# Side-chain changes in a nanobody directed at YhcF

The site on YhcF, a GntR-family transcriptional regulator from Bacillota, posed a problem of mixed chemistry. Its largely helical surface placed methionines and leucines among glutamates and lysines, so a binder had to cover nonpolar patches while accommodating charges of both signs.

Target sequence: MLTFQDLQLNNKMPVYMQIALYVKRRILLRWAVSGDKLPSRRDIAMQLNINPNTVQKAFKLMEDEGYVRTSSTTGSMIYLDDEIYGRIESELTKEMVAAFIAEAKEANLSFKKTVELITELWE

Starting nanobody: QVQLQESGGGLVQPGGSLRLSCAASGRISSYSWMSWFRQAPGKEREFVATALWGDGRTFYADSVQGRFTVSRDNAKNTVYLQMNSLKPEDTAVYYCAILRSLYYPGGPTYWGQGTQVTVSS

The two are predicted to dock like this:
Amino acid sequence: MLTFQDLQLNNKMPVYMQIALYVKRRILLRWAVSGDKLPSRRDIAMQLNINPNTVQKAFKLMEDEGYVRTSSTTGSMIYLDDEIYGRIESELTKEMVAAFIAEAKEANLSFKKTVELITELWE
Amino acid sequence: QVQLQESGGGLVQPGGSLRLSCAASGRISSYSWMSWFRQAPGKEREFVATALWGDGRTFYADSVQGRFTVSRDNAKNTVYLQMNSLKPEDTAVYYCAILRSLYYPGGPTYWGQGTQVTVSS
Repeated sequence: MLTFQDLQLNNKMPVYMQIALYVKRRILLRWAVSGDKLPSRRDIAMQLNINPNTVQKAFKLMEDEGYVRTSSTTGSMIYLDDEIYGRIESELTKEMVAAFIAEAKEANLSFKKTVELITELWE
Repeated sequence: QVQLQESGGGLVQPGGSLRLSCAASGRISSYSWMSWFRQAPGKEREFVATALWGDGRTFYADSVQGRFTVSRDNAKNTVYLQMNSLKPEDTAVYYCAILRSLYYPGGPTYWGQGTQVTVSS
């Protein structure tokens, strides 16, 4: 059963997008796998101290993006195949690296210097 | 450096429509989010809508869902906000912004100067 106790909400983005991102990050890290159950919408709303309608919107988003499926008899669960996992991995990791590259370029780091620093700091 | 210029604001009656434009100078990463925020007098700035520059994927605040449409034209380096069924509570200064990431907050955000939208009978 996936938990949301580690999710710290911010005011920069809609809460339903933050919930969906949290689930995708757990999938990326292999902390959530295909077939894992999500808590009920009411339980998530209680864990996060938010309106249940916001949780409903998050489930709609995750279902539309294809990694959550809901059954009236079994509730909601993570659904993954290689294509779905690959899309999530690409989305999250490429945004991370692109944001880093943009910051590095604004700091006037060259490609060569950036690679040198990554090599030095990577353990 | 990226500079942003909003246009298209104005005075409109309730139920009316406006189209805001935001032209960017400079290159925009396909992983950046071209966003609209608004600030009413005496209130905090709030998220309105966003589009991912690369594939045009969009997200909306609940208060504007179904009434507002964000889009982008990569060739013109421009993002748009089509605002329909306008209400007095939509009255605000609307800001265009570029967010480098939704997943990794804390990076620089570029802001336009804002354009006033007033919805009044």

All structures and changes in binding described here were computed, and none was measured. Residues are numbered sequentially along each chain, without an antibody numbering scheme. Each round made one change to the nanobody and compared the result with the current lead, initially the starting design.

## Round 1: Gly106Ala

Gly106, in CDR3, had no stable contact with the target. Following Gly106Ala, the target was predicted to be bound less well than by the current lead, and the change was dropped. The new methyl group rested against target Ala99, but binder Pro108 lost contact with target Glu103. The loop may have needed glycine's backbone freedom.

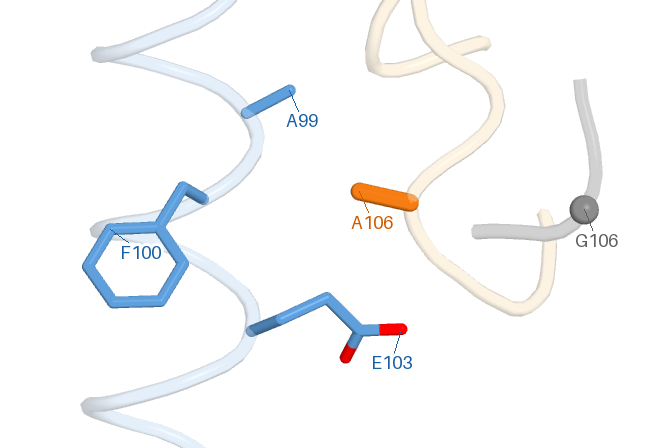
Gly106Ala near target Ala99, Phe100 and Glu103, with the old binder overlaid on the new pose, the old side chain gray, the new one orange and target residues blue. Throughout, dashed lines are the polar contacts of just the one model drawn; a bond that most other predictions lack is treated as absent in the text.

## Round 2: Phe59Leu

Phe59, in CDR2, lay against target Met17 and Leu61. Phe59Leu appeared to leave predicted affinity much lower and was discarded. No reliable pose emerged. Leucine is also hydrophobic, so the size or flat face of the ring probably mattered.

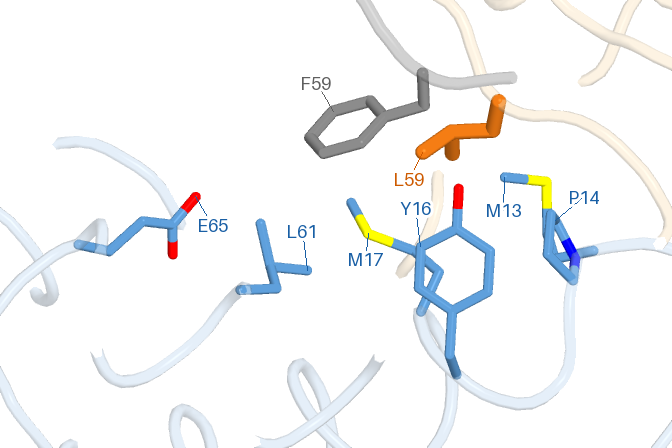
Phe59Leu with target Tyr16, Met17 and Leu61.

## Round 3: Tyr103Glu

Tyr103, in CDR3, nestled among target Leu21, Glu91, Leu92 and Glu95, hydrogen-bonding to Glu91 and, through its backbone, to Glu95. The modelled interaction with the Tyr103Glu variant suffered severely, and the lead stood. The binder could not be placed with confidence. Losing the ring presumably uncovered the leucines, and a carboxylate among glutamates may have added repulsion.

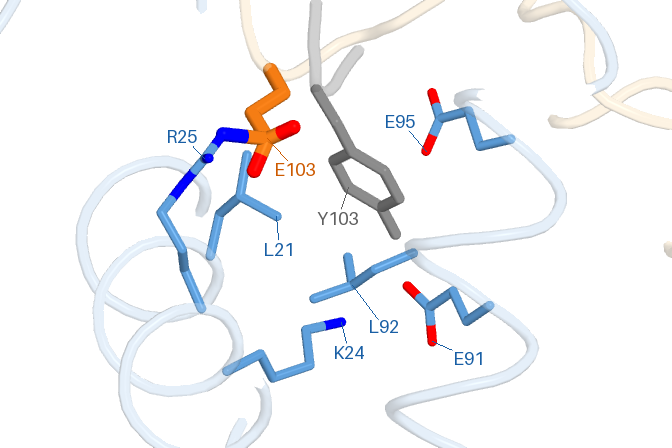
Tyr103Glu with target Leu21, Glu91, Leu92 and Glu95.

## Round 4: Tyr110Arg

Tyr110, in CDR3, formed a hydrogen bond with target Glu106. Once Tyr110Arg was made, the predicted interaction was undermined, so tyrosine stayed. Despite its complementary charge, arginine found no lasting partner, and binder Pro108 parted from target Glu103. The more rigid tyrosine may have presented its donor group better.

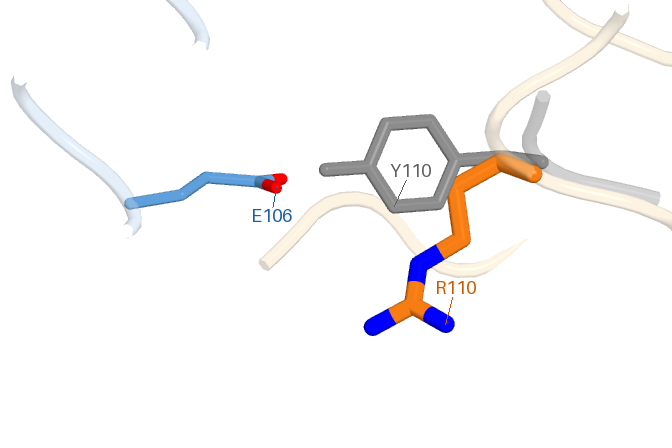
Tyr110Arg with target Glu106.

## Round 5: Phe59Ser

This change replaced the CDR2 ring that covered target Met17 and Leu61. With Phe59Ser, the target was expected to be bound far more weakly, and the lead was retained. The pose was uncertain. Small, polar serine probably supplied even less of the ring's nonpolar surface than leucine had.

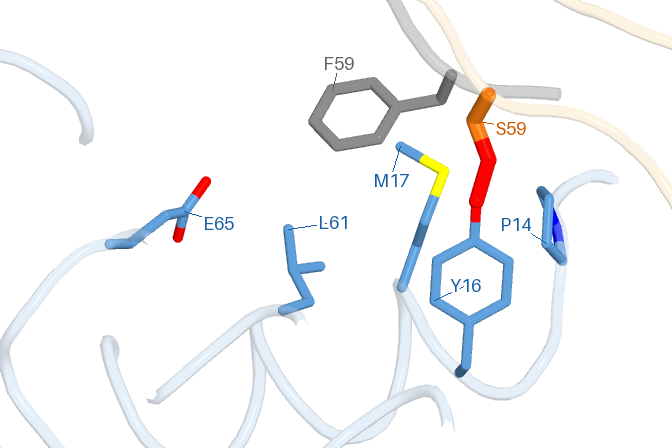
Phe59Ser with target Tyr16, Met17 and Leu61.

## Round 6: Tyr31Arg

Tyr31, in CDR1, rested on target Lys94, Glu95 and Ala98. Tyr31Arg seemed to leave computed affinity far lower and was set aside. No dependable binding geometry was found. Arginine might have paired with Glu95, but it probably replaced the ring poorly on this stretch of helix and brought positive charge near Lys94.

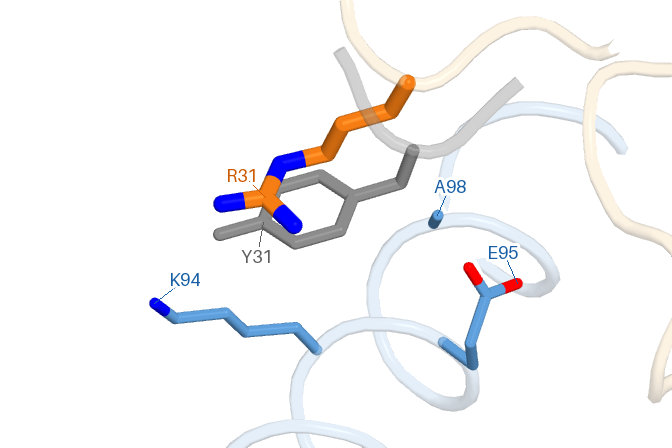
Tyr31Arg with target Lys94, Glu95 and Ala98.

## Round 7: Ser101Glu

Ser101, in CDR3, sat against target Glu95 and hydrogen-bonded to it. The predicted interaction with the Ser101Glu variant deteriorated sharply, so serine was kept. The complex had no well-defined pose. The likely cause was the replacement of a compact donor with a larger, negative side chain directly beside a target carboxylate.

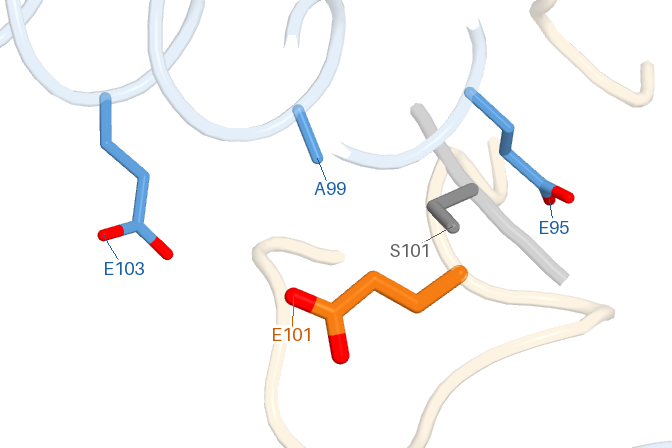
Ser101Glu with target Glu95, Ala99 and Glu103.

## Round 8: Tyr104His

Tyr104, in CDR3, leaned on target Met96. Once Tyr104His was introduced, the modelled interaction weakened, and the change was not adopted. Histidine made no persistent contact. Binder Tyr103 also lost its packing against target Glu91 and its backbone bond to Glu95, while binder Pro108 left target Glu103. The larger, less polar tyrosine ring may have helped seat the whole loop.

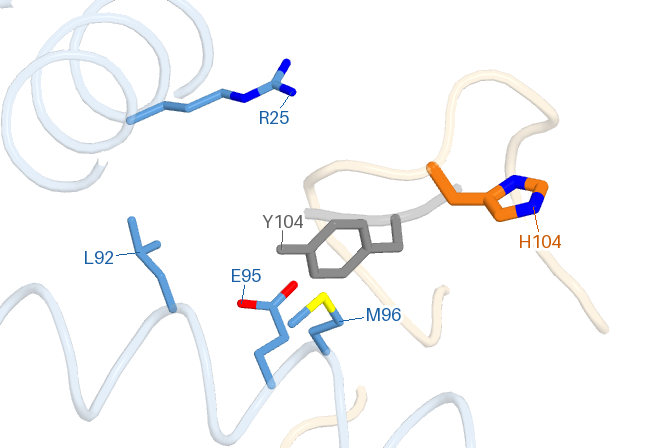
Tyr104His with target Leu92, Glu95 and Met96.

## Round 9: Arg57Ile

Arg57, in CDR2, formed a salt bridge with target Glu91 while lying near the like charge of target Lys24. Following Arg57Ile, binding was predicted to be much poorer, and the lead remained. No trustworthy pose was obtained. The salt bridge was apparently worth more than any relief from repulsion by Lys24.

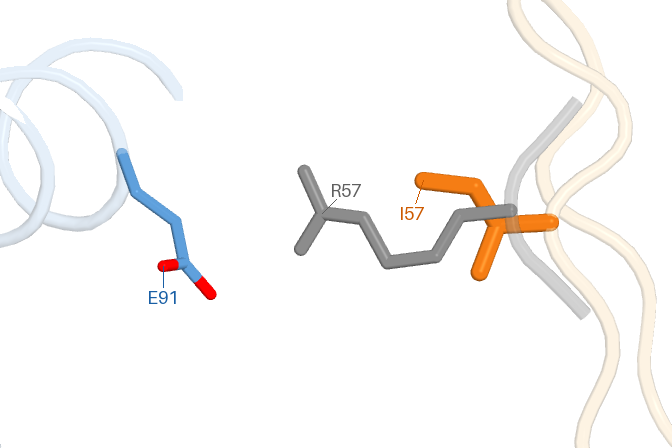
Arg57Ile with target Glu91.

## Round 10: Tyr103Arg

Here arginine replaced the CDR3 tyrosine that contacted target Leu21, Glu91, Leu92 and Glu95. Tyr103Arg appeared to reduce predicted affinity greatly and was discarded. The binder's placement was unresolved. Since neither charge had been tolerated, the position probably depended on a ring that could cover the leucines while offering a hydroxyl to Glu91.

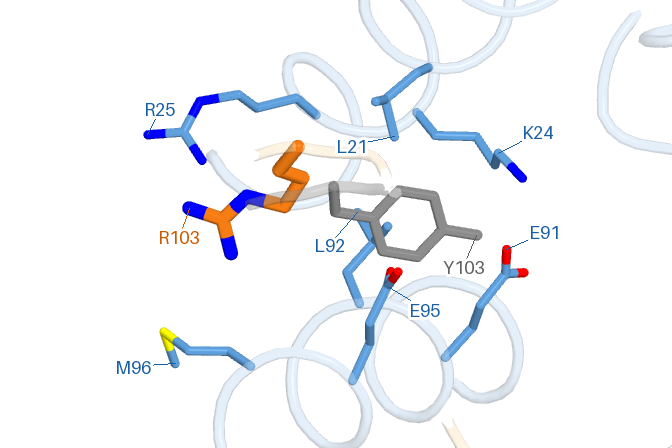
Tyr103Arg with target Leu21, Glu91, Leu92 and Glu95.

## Round 11: Tyr31Val

Valine took the place of the CDR1 ring lying across target Lys94, Glu95 and Ala98. The computed interaction with the Tyr31Val variant suffered heavily, and tyrosine was retained. No convincing pose resulted. Together with the arginine result, this suggested a need for a broad aromatic face, which a short nonpolar branch could not provide.

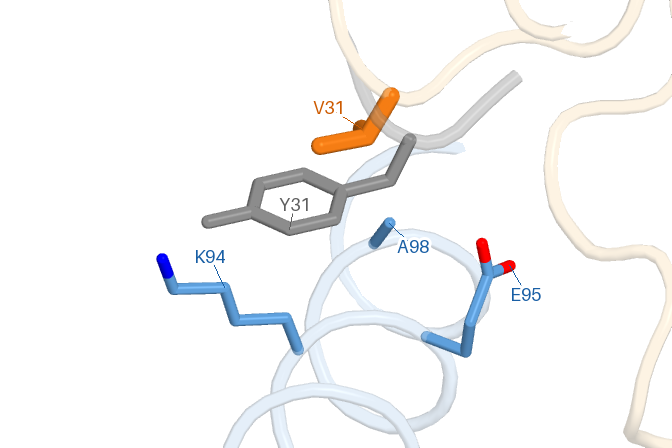
Tyr31Val with target Lys94, Glu95 and Ala98.

## Round 12: Phe59Ile

Isoleucine was substituted for the CDR2 phenylalanine adjoining target Met17 and Leu61. Once Phe59Ile was made, the predicted interaction was badly undermined, leaving the lead in place. The pose was again unreliable. Leucine, serine and isoleucine had all fallen far short, pointing to aromatic shape and reach as the likely requirement.

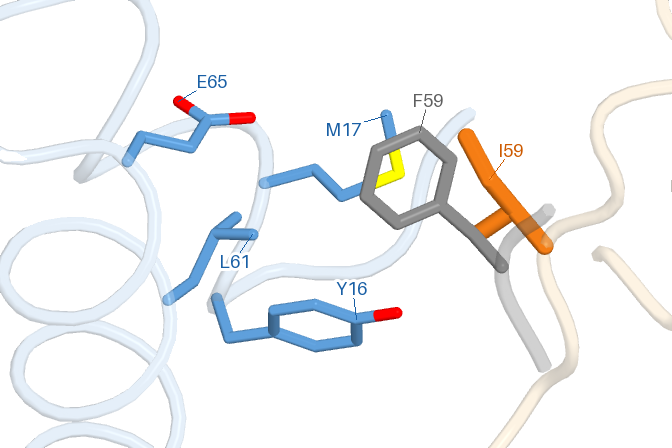
Phe59Ile with target Tyr16, Met17 and Leu61.

## Round 13: Leu99Phe

Leu99, in CDR3, only grazed Lys12 in a target loop. Following Leu99Phe, the target was predicted to be bound better, and this variant became the current lead. Phenylalanine packed against Lys12, and binder Pro108 gained contact with target Glu106, although binder Arg100 lost its salt bridge to that glutamate. The larger ring probably reached the lysine's hydrocarbon stem more fully.

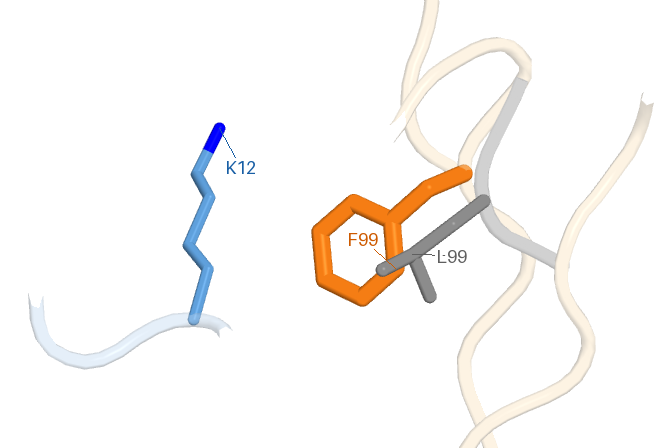
Leu99Phe with target Lys12.

## Round 14: Arg57His

On the Leu99Phe background, histidine replaced the CDR2 arginine that paired with target Glu91 near Lys24. Arg57His seemed to leave predicted affinity much lower and was not carried forward. Histidine held no stable contact. Hydrogen bonds from binder Trp33 to target Glu95 and from binder Gln65 to target Lys57 disappeared. At target Glu106, binder Arg100 regained its salt bridge while Pro108 lost contact. Like isoleucine, the short and mostly neutral histidine presumably lacked the reach and charge to hold Glu91.

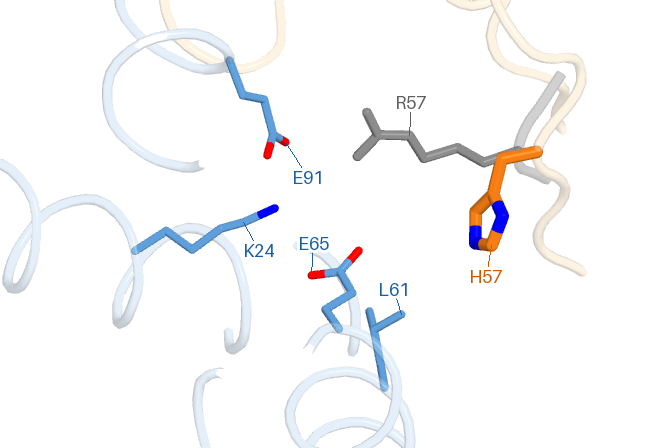
Arg57His with target Lys24 and Glu91.

## Round 15: Gly107Lys

Gly107, in CDR3, had only marginal contact with target Glu103. The modelled interaction with the Gly107Lys variant benefited, and the change joined Leu99Phe in the current lead. Lysine lay against target Ala99 and formed a salt bridge with Glu103. Binder Arg100 recovered its bridge to target Glu106, while Pro108 lost contact there. Lysine probably suited the spot by offering a nonpolar stem to the alanine and a positive tip to the glutamate.

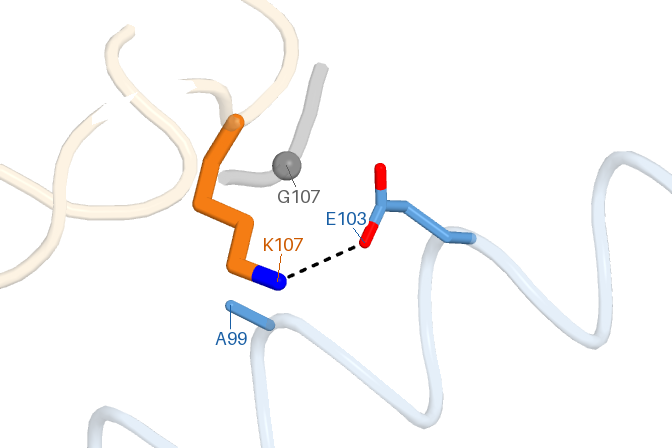
Gly107Lys with target Ala99 and Glu103.

## The resulting design and what the target favored

The best design carried Leu99Phe and Gly107Lys. It was predicted to bind far better than the starting nanobody, and its interface was modelled with confidence.

Final nanobody: QVQLQESGGGLVQPGGSLRLSCAASGRISSYSWMSWFRQAPGKEREFVATALWGDGRTFYADSVQGRFTVSRDNAKNTVYLQMNSLKPEDTAVYYCAIFRSLYYPGKPTYWGQGTQVTVSS

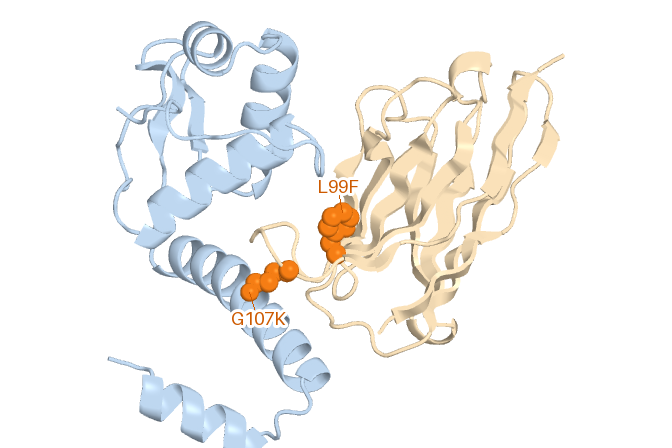
The whole final complex, with the target pale blue, the binder pale orange and the side chains changed by Leu99Phe and Gly107Lys as orange spheres.

The predictions favored aromatic rings on the target's nonpolar surfaces: binder Phe59 on Met17 and Leu61, Tyr31 across Lys94, Glu95 and Ala98, Tyr103 between Leu21 and Leu92, and Tyr104 on Met96. Around these, the target's glutamates called for well-placed donors or positive charges. Binder Arg57 served Glu91, Ser101 and Trp33 served Glu95, and Arg100 and Tyr110 served Glu106.

Both predicted gains came from enlarging residues that had scarcely reached the target, giving a ring at binder position 99 for target Lys12 and a long, positive side chain at 107 for target Glu103. The predictions argued against trading contacting rings for smaller or charged side chains, even where the charge looked complementary. They also disfavored removing binder Arg57, placing an acid beside target Glu95, and replacing binder Gly106 with even as small a residue as alanine.